User: A tryptophan in a loop stands out at the binding site of this target, a Mov34/MPN/PAD-1 family protein from Planctomycetes bacterium Pla163. How does a helical minibinder of 88 residues sit against it?

The target sequence is MDNRTVQIEIDPDQLARAIERSAAELPNEACGLLLGTDHGDGRVVVERVEPTRNATREPAADTFEVHPEDFVRLDGLARELGLDVVGVWHSHPDSAAIPSRTDTERAWPGWSYLIVGRAAHSDVHARSWRLDATARFAEERLLAPRGAVAVAS

The starting binder is LDREEVRRARRNLERSFREFVELSKYGSLSRRNRKRIIAALLQYALYVLANVETEEEREDLRRIAKEIFRVGREEFGGEIPELRRLAR

A model of the two together, with the target as the first chain:
């Protein structure tokens, strides 16, 4: 097993979809799914970043819930495209792209968790995380597939 | 892992598995995705079991691991290597 940090590749145009949706949902959290391929050797390639409805009932909490009907629909889309559901994304409307305690406690093992952070002065940035064997999030290295800087999107 | 981390990990497994089961009620997930989800849950359970320090914590974790194992075995059998590790 490769003991390096997981590398997650996201096309800048796809990352922009999460950023745009996060802005459109302010002041509420936005969320969605990541469709792609987890190669199992520490490399995850995300080809589609898809928005979903956020089913949470408490917008002020640091919790999000991907609507189950959207999950099933997007699993079907992933299958049609020859892809997998490899993770989720969500936004922090007023904080950094760092997982909360709640994010950690609700995480599904084996998935990438892309967080779109929005600092108080609208610096938008994205960081990606994965639950490790010590019950904590470990950061994944976010890369652009063609040399584009992911954070510049 | 300390005791609180083990409790969180157990709850994480329980919640994830329950959410997975409930999600299937809204429509059919692909067999491929169901297999990947179950395998990930089992692999995580193995990792946490290797890191717990007390038999009480280990036993609590085994309970949820056995539930996931049963579902995985019924649907996927030997296709998931992690099933052999948890079966003992």
């Amino acid at each position: 097993m490769d003991n390096r940090t997981v590398q997650i590749e996201i096309d800048p145009d796809q990352l922009a979809r999460a950023i745009e949706r996060s802005a459109a949902e302010l002041p509420n959290e936005a969320c969605g799914l990541l469709l792609g391929t987890d190669h199992g050797d520490g490399r995850v390639v995300v080809e589609r970043v898809e928005p979903t409805r956020n089913a949470t009932r408490e917008p002020a909490a640091d919790t999000f819930e991907v609507h189950p009907e959207d999950f099933v629909r997007l699993d079907g889309l992933a299958r049609e495209l020859g892809l997998d559901v490899v993770g989720v994304w969500h936004s922090h409307p007023d904080s950094a792209a760092i997982p909360s305690r709640t994010d950690t406690e609700r995480a599904w093992p084996g998935w990438s968790y892309l967080i779109v952070g929005r600092a108080a002065h609208s610096d938008v940035h994205a960081r990606s995380w994965r639950l490790d064997a010590t019950a904590r999030f470990a950061e994944e290295r976010l890369l652009a597939p063609r040399g584009a800087v992911a954070v510049a999107s | 892992l300390d005791r609180e981390e083990v409790r969180r990990a157990r709850r994480n497994l329980e919640r994830s598995f329950r959410e997975f089961v409930e999600l299937s009620k809204y429509g059919s997930l692909s067999r491929r995705n169901r297999k990947r989800i179950i395998a990930a849950l089992l692999q995580y359970a193995l990792y946490v079991l290797a890191n717990v320090e007390t038999e009480e914590e280990r036993e609590d974790l085994r309970r949820i691991a056995k539930e996931i194992f049963r579902v995985g075995r019924e649907e996927f059998g030997g296709e998931i290597p992690e099933l052999r590790r948890l079966a003992r």

Reply: That tryptophan is the target's W108. The binder's first two helices lie against it and the neighboring P109, while the loop joining them meets a target helix bearing F71, V72 and D75. All structures and binding effects here are computed predictions, not laboratory measurements.

User: What happens with F20->A and N33->R in the binder?

Reply: This mutant is predicted to destabilize the complex severely. Originally, binder F20 grazes the target's W108 and N33 hydrogen-bonds to its D75. Arginine might seem a good partner for aspartate, but no reliable binding pose emerges, so neither change can be singled out. The starting binder remains the parent sequence, the best so far and the basis for further changes.

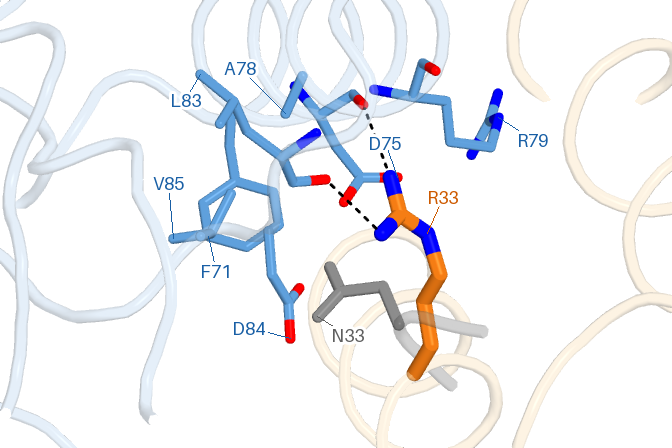
N33->R near target F71, D75 and D84, with the old side chain in gray, the new one in orange and target residues in blue. These views use one predicted model apiece and draw its polar contacts as dashes; some don't hold up in repeat predictions, and the text doesn't count them.

User: What about Y26->V, N33->F and Y44->M?

Reply: Together they are expected to enhance affinity, and this mutant becomes the parent sequence. Binder F33 trades the hydrogen bond to D75 for packing against the target's F71, V85, W108 and W111, a greasy cluster that plausibly suits an aromatic ring. Binder V26 keeps target P68 and adds V72, while M44 keeps P109 and exchanges L131 for A133 and A135. The credit is shared.

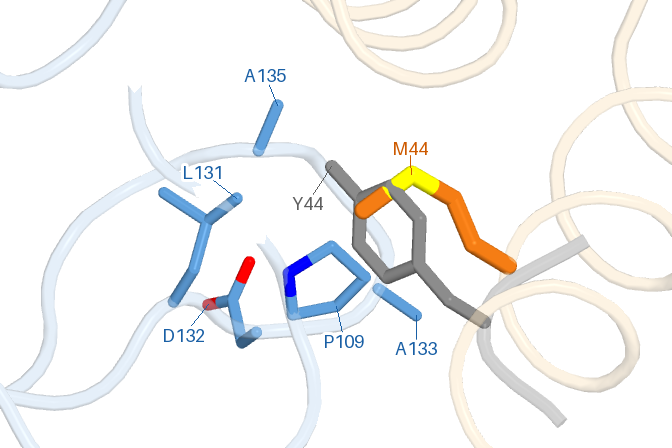
Y44->M beside target P109, L131, A133 and A135.

User: How do F20->Y, V26->Y and F33->L fare?

Reply: The predicted effect is negative, so they are dropped. Binder L33 still meets the target's F71 and W111 but misses V85 and W108. Binder Y20 only brushes W108, where phenylalanine rests against it, and Y26 loses target V72. Thinner hydrophobic packing is a likely cause.

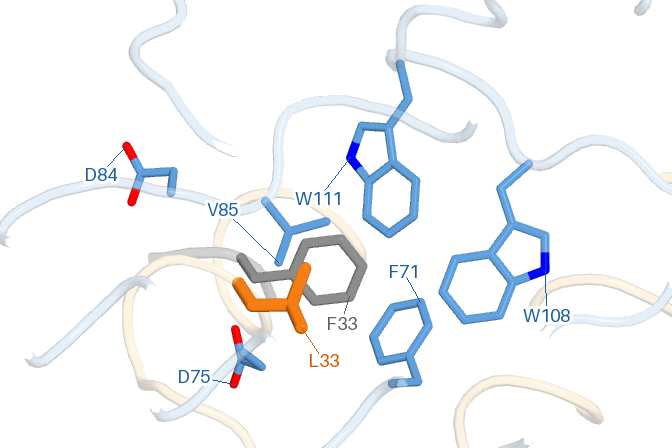
F33->L among target F71, V85, W108 and W111.

User: And just V26->Y and F33->L?

Reply: This pair is also predicted to be harmful, so the previous loss does not require F20->Y. Binder L33 now reaches only the target's F71, and Y26 only P68. Leucine may be too small to span the cluster. The parent sequence stands.

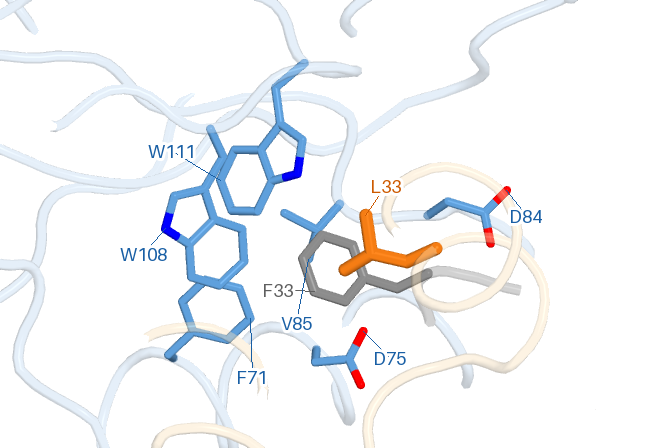
F33->L with target F71, V85 and W111 nearby.

User: What do E57->D and R62->E do in the binder's third helix?

Reply: They are predicted to stabilize the complex, and both enter the parent sequence. Neither position has a lasting target contact before or after, so there is no direct explanation. Elsewhere, binder R8 gains a hydrogen bond to the target's T134, and binder R36 loses its salt bridge to D84.

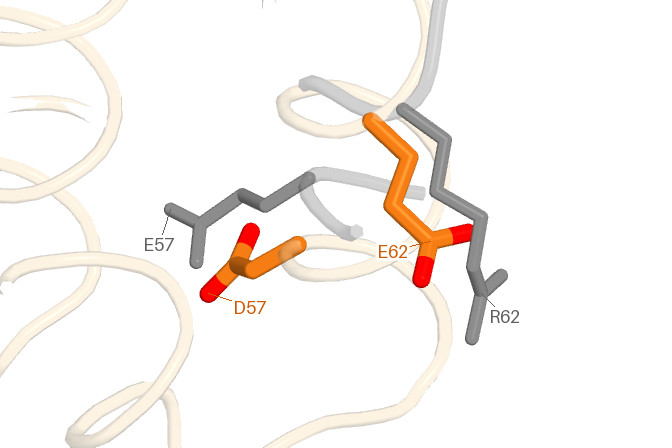
E57->D and R62->E, with the old binder laid onto the new pose and no target residue near enough to draw.

User: Suppose the binder takes E19->A, L29->R and F33->E.

Reply: That is expected to reduce affinity sharply, and the mutant is discarded. Binder E33 hydrogen-bonds to the target's W111, but it gives up the ring's packing and puts a negative charge near D75, which probably repels it. Binder A19 loses a salt bridge to target R106 and a hydrogen bond to W108. Binder R29 keeps F71 but leaves V72 and D75.

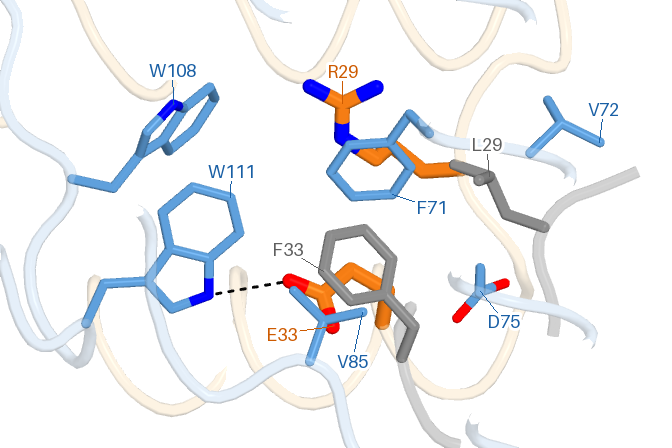
F33->E and L29->R facing target F71, V72, D75 and W111.

User: What about V26->Y with Q43->E?

Reply: The pair is predicted to be harmless but no improvement, so the parent sequence stays. Binder Y26 holds the target's P68 without V72, and E43 skims target R4, where glutamine has no steady contact. Tyrosine seems tolerated at 26, which points to F33->L as the likelier cause of the losses when those two are combined.

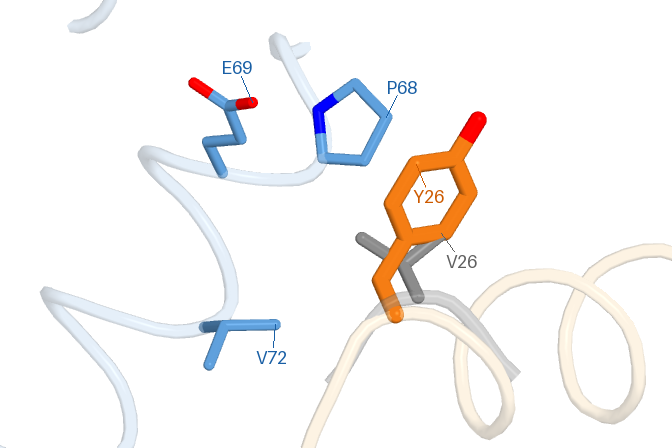
V26->Y next to target P68, E69 and V72.

User: How does the binder respond to N12->D, S16->N and L41->D?

Reply: The predicted effect is strongly negative, with no dependable pose, and nothing is kept. In the parent sequence, N12 hydrogen-bonds to the backbone of target A107, S16 lies against W108, and L41 against P109. Aspartate lacks asparagine's side-chain hydrogen-bond donor and is costly to bury beside a proline, so either new charge could contribute, as could the extra bulk at 16.

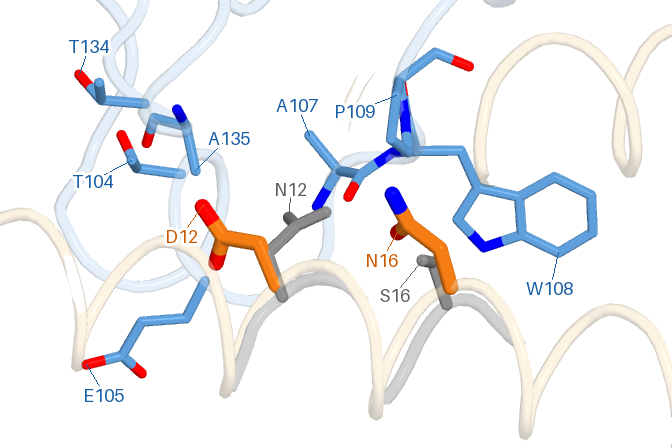
N12->D and S16->N, laid onto the parent sequence's pose near target A107, W108 and P109.

User: And L29->Y, I37->R and Y47->F?

Reply: These are predicted to destabilize the complex and are left behind. Binder Y29 keeps the target's F71 and V72 but loses D75. Binder R37 keeps W108 and exchanges packing on W111 for a hydrogen bond to the P109 backbone, while F47 meets A133 as tyrosine does. Binder S16 and F20 also slip off W108, so the new bond may not repay the lost packing.

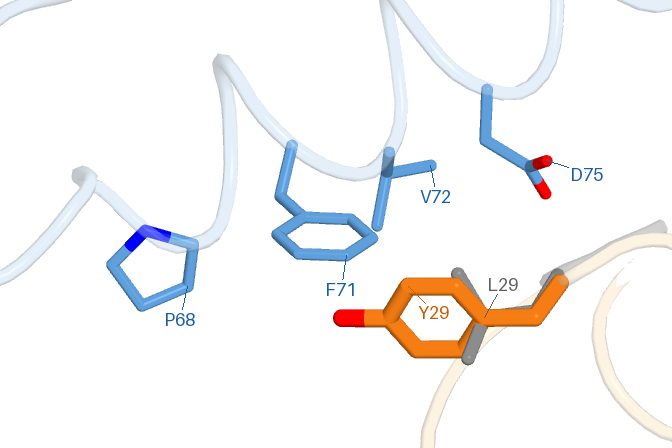
L29->Y alongside target F71, V72 and D75.

User: What comes of V26->L, R36->K and V48->N?

Reply: The predicted effect is neutral, leaving the parent sequence in place. Binder K36 reproduces arginine's salt bridge to the target's D38 and its hydrogen bond to the G110 backbone, suggesting that either positive side chain serves. Binder L26 keeps target P68 but not V72. Binder N48 turns a faint touch on A133 into a backbone hydrogen bond, without net gain.

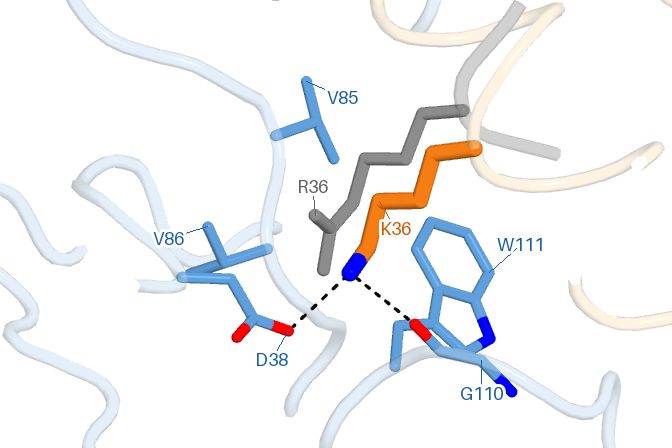
R36->K near target D38, G110 and W111.

User: What if the changes are E5->L, I37->P and M44->Y?

Reply: They are predicted to be very harmful, yielding no trustworthy pose, and are set aside. In the parent sequence, E5 grazes the target's T134, I37 rests on W108 and W111, and M44 on P109, A133 and A135. Proline could distort the binder's second helix, and the starting binder does dock with Y44, but no change is isolated here.

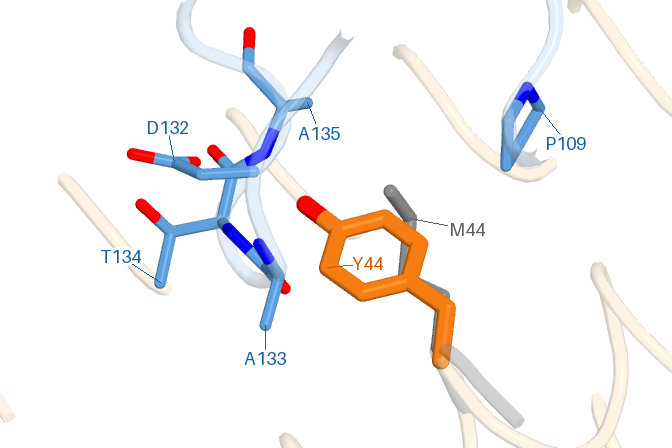
M44->Y, laid onto the parent sequence's pose by target P109, A133 and A135.

User: How about L29->I, R32->K and F33->G?

Reply: This mutant is expected to reduce affinity, so it is not adopted. With no side chain, binder G33 loses all steady contact with the target's hydrophobic cluster. Binder I29 keeps F71 and swaps V72 and D75 for W108, and K32 preserves the salt bridge to target D84. The missing ring is the most plausible cost.

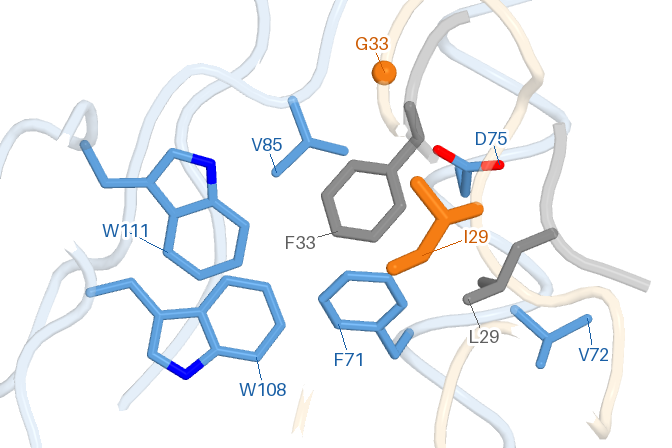
F33->G and L29->I opposite target F71, V85, W108 and W111.

User: What do R8->S, R15->E and F20->Y do in the first helix?

Reply: A large negative effect is predicted, and the parent sequence stays. Binder R8 hydrogen-bonds to the target's T134 and lies along A135 and R136, whereas serine hardly reaches. Binder E15 loses arginine's hydrogen bond to the E105 backbone and its packing on R106, and Y20 loosens from W108. Both arginines sit near positive target residues, so their reach and hydrogen bonding may outweigh that repulsion.

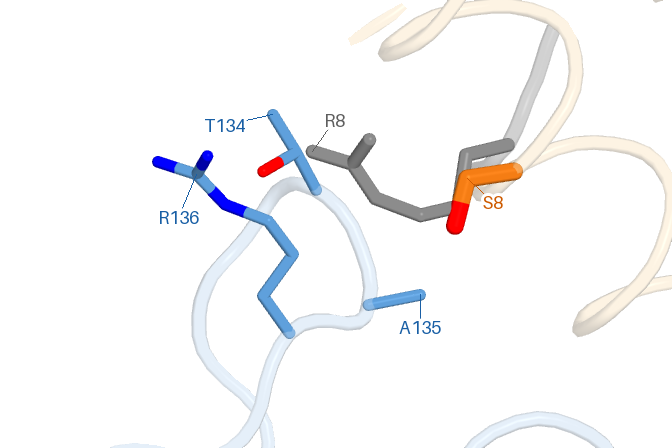
R8->S beside target T134, A135 and R136.

User: And L23->E with A40->Q?

Reply: The pair is predicted to destabilize the complex greatly and is dropped. Binder L23 sits against the target's P68 and F71, but glutamate makes no steady contact, probably because a charge suits that nonpolar surface poorly. Binder Q40 meets target G110 in place of P109, and binder S30 loses its backbone hydrogen bond to D75.

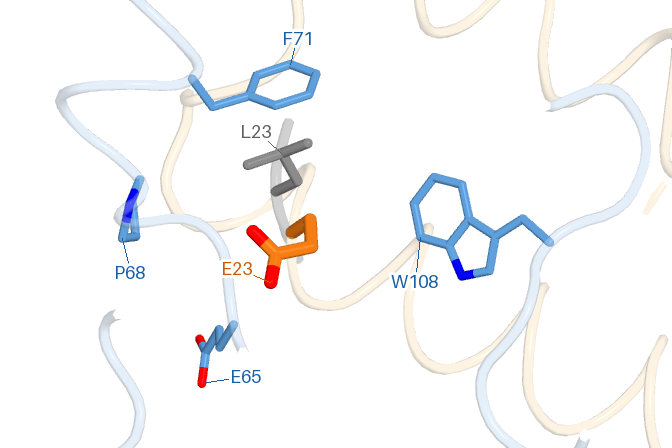
L23->E near target P68, F71 and W108.

User: What about S16->T and A40->P?

Reply: They are predicted to be helpful, giving a new parent sequence. Binder T16 keeps the target's W108 and adds P109, while P40 keeps P109 and adds G110. These compact side chains may fit the loop more snugly, despite proline's usual cost in a helix. Binder R36 gains a backbone hydrogen bond to target W111, although binder E19, F20 and F33 stop packing against W108.

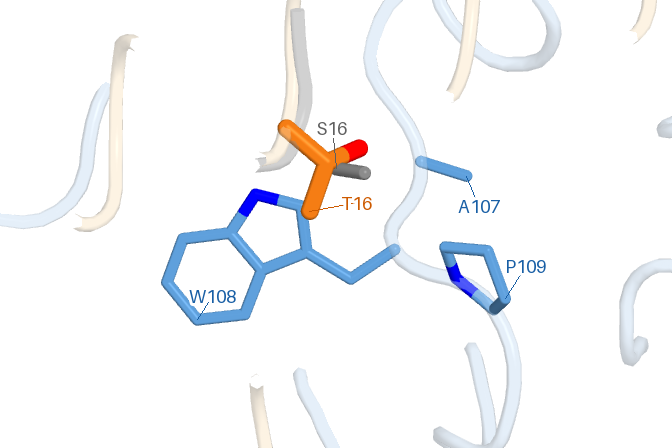
S16->T against target A107, W108 and P109.

User: How do E5->N and N12->W turn out?

Reply: They are expected to reduce affinity substantially and are not retained. Binder W12 keeps the hydrogen bond to the target's A107 backbone and spreads onto W108 and L131. However, binder N5 leaves target T134, and R8 loses its hydrogen bonds there. The bulky ring may displace the helix, so broader contact at one position need not mean a better fit.

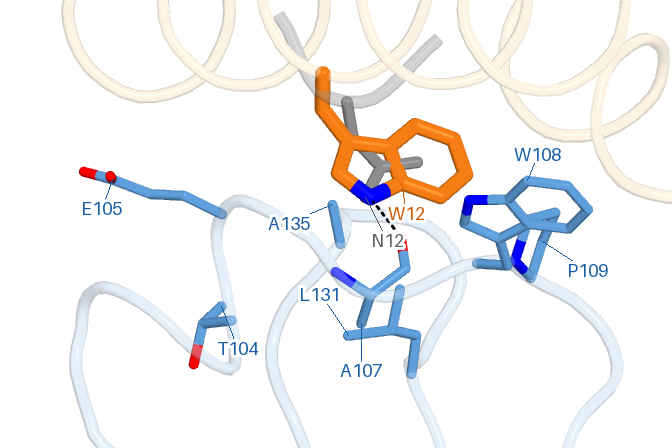
N12->W among target A107, W108, P109, L131 and A135.

User: And E5->D with T16->A?

Reply: Predicted affinity is essentially unchanged, and the parent sequence is kept. Binder D5 stays on the target's T134 and adds a salt bridge to R136, while A16 only skims the W108 and P109 that threonine packs against. The changes may offset each other, or both may matter little.

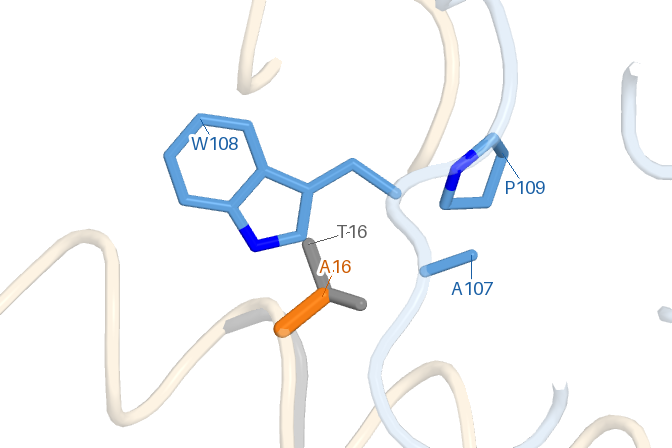
T16->A next to target A107, W108 and P109.

User: Which design comes out best, and what does this target want?

Reply: The best carries Y26->V, N33->F, Y44->M, E57->D, R62->E, S16->T and A40->P. It is predicted to bind far better than the start, with a confidently modelled interface.

Its sequence is LDREEVRRARRNLERTFREFVELSKVGSLSRRFRKRIIAPLLQMALYVLANVETEEDREDLERIAKEIFRVGREEFGGEIPELRRLAR

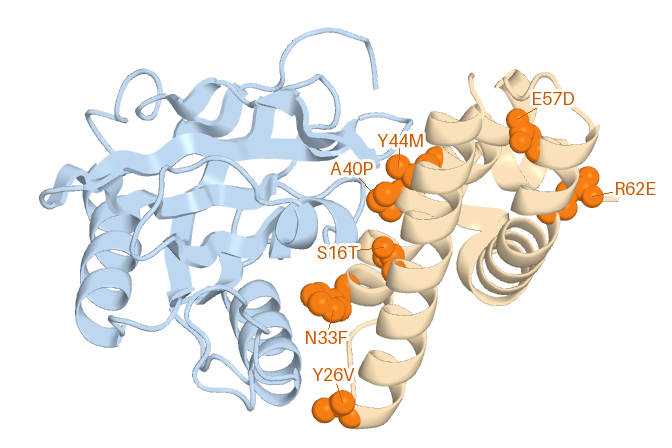
The whole final complex, with the target pale blue, the binder pale orange and side chains that differ from the start as orange spheres.

Since the changes come in groups, these lessons are inferences. The predictions favor a hydrophobic core: binder F33 against the target's F71, V85 and W111, L23 on P68 and F71, and L29 by V72. Along the target's W108 to G110 loop, they favor compact side chains at binder positions 16 and 40, with nonpolar I37, L41 and M44 alongside.

Around that core, they favor polar contacts from binder R8 to target T134, N12 to the A107 backbone and E19 to W108, plus positive side chains at 32 and 36 facing target D84 and D38. Binder position 26 accepts valine, leucine or tyrosine.

They disfavor mutants that shrink F33, put charges at binder positions 23, 29, 33, 37 or 41, replace N12 with aspartate or tryptophan, remove R8 and R15, or place proline at 37.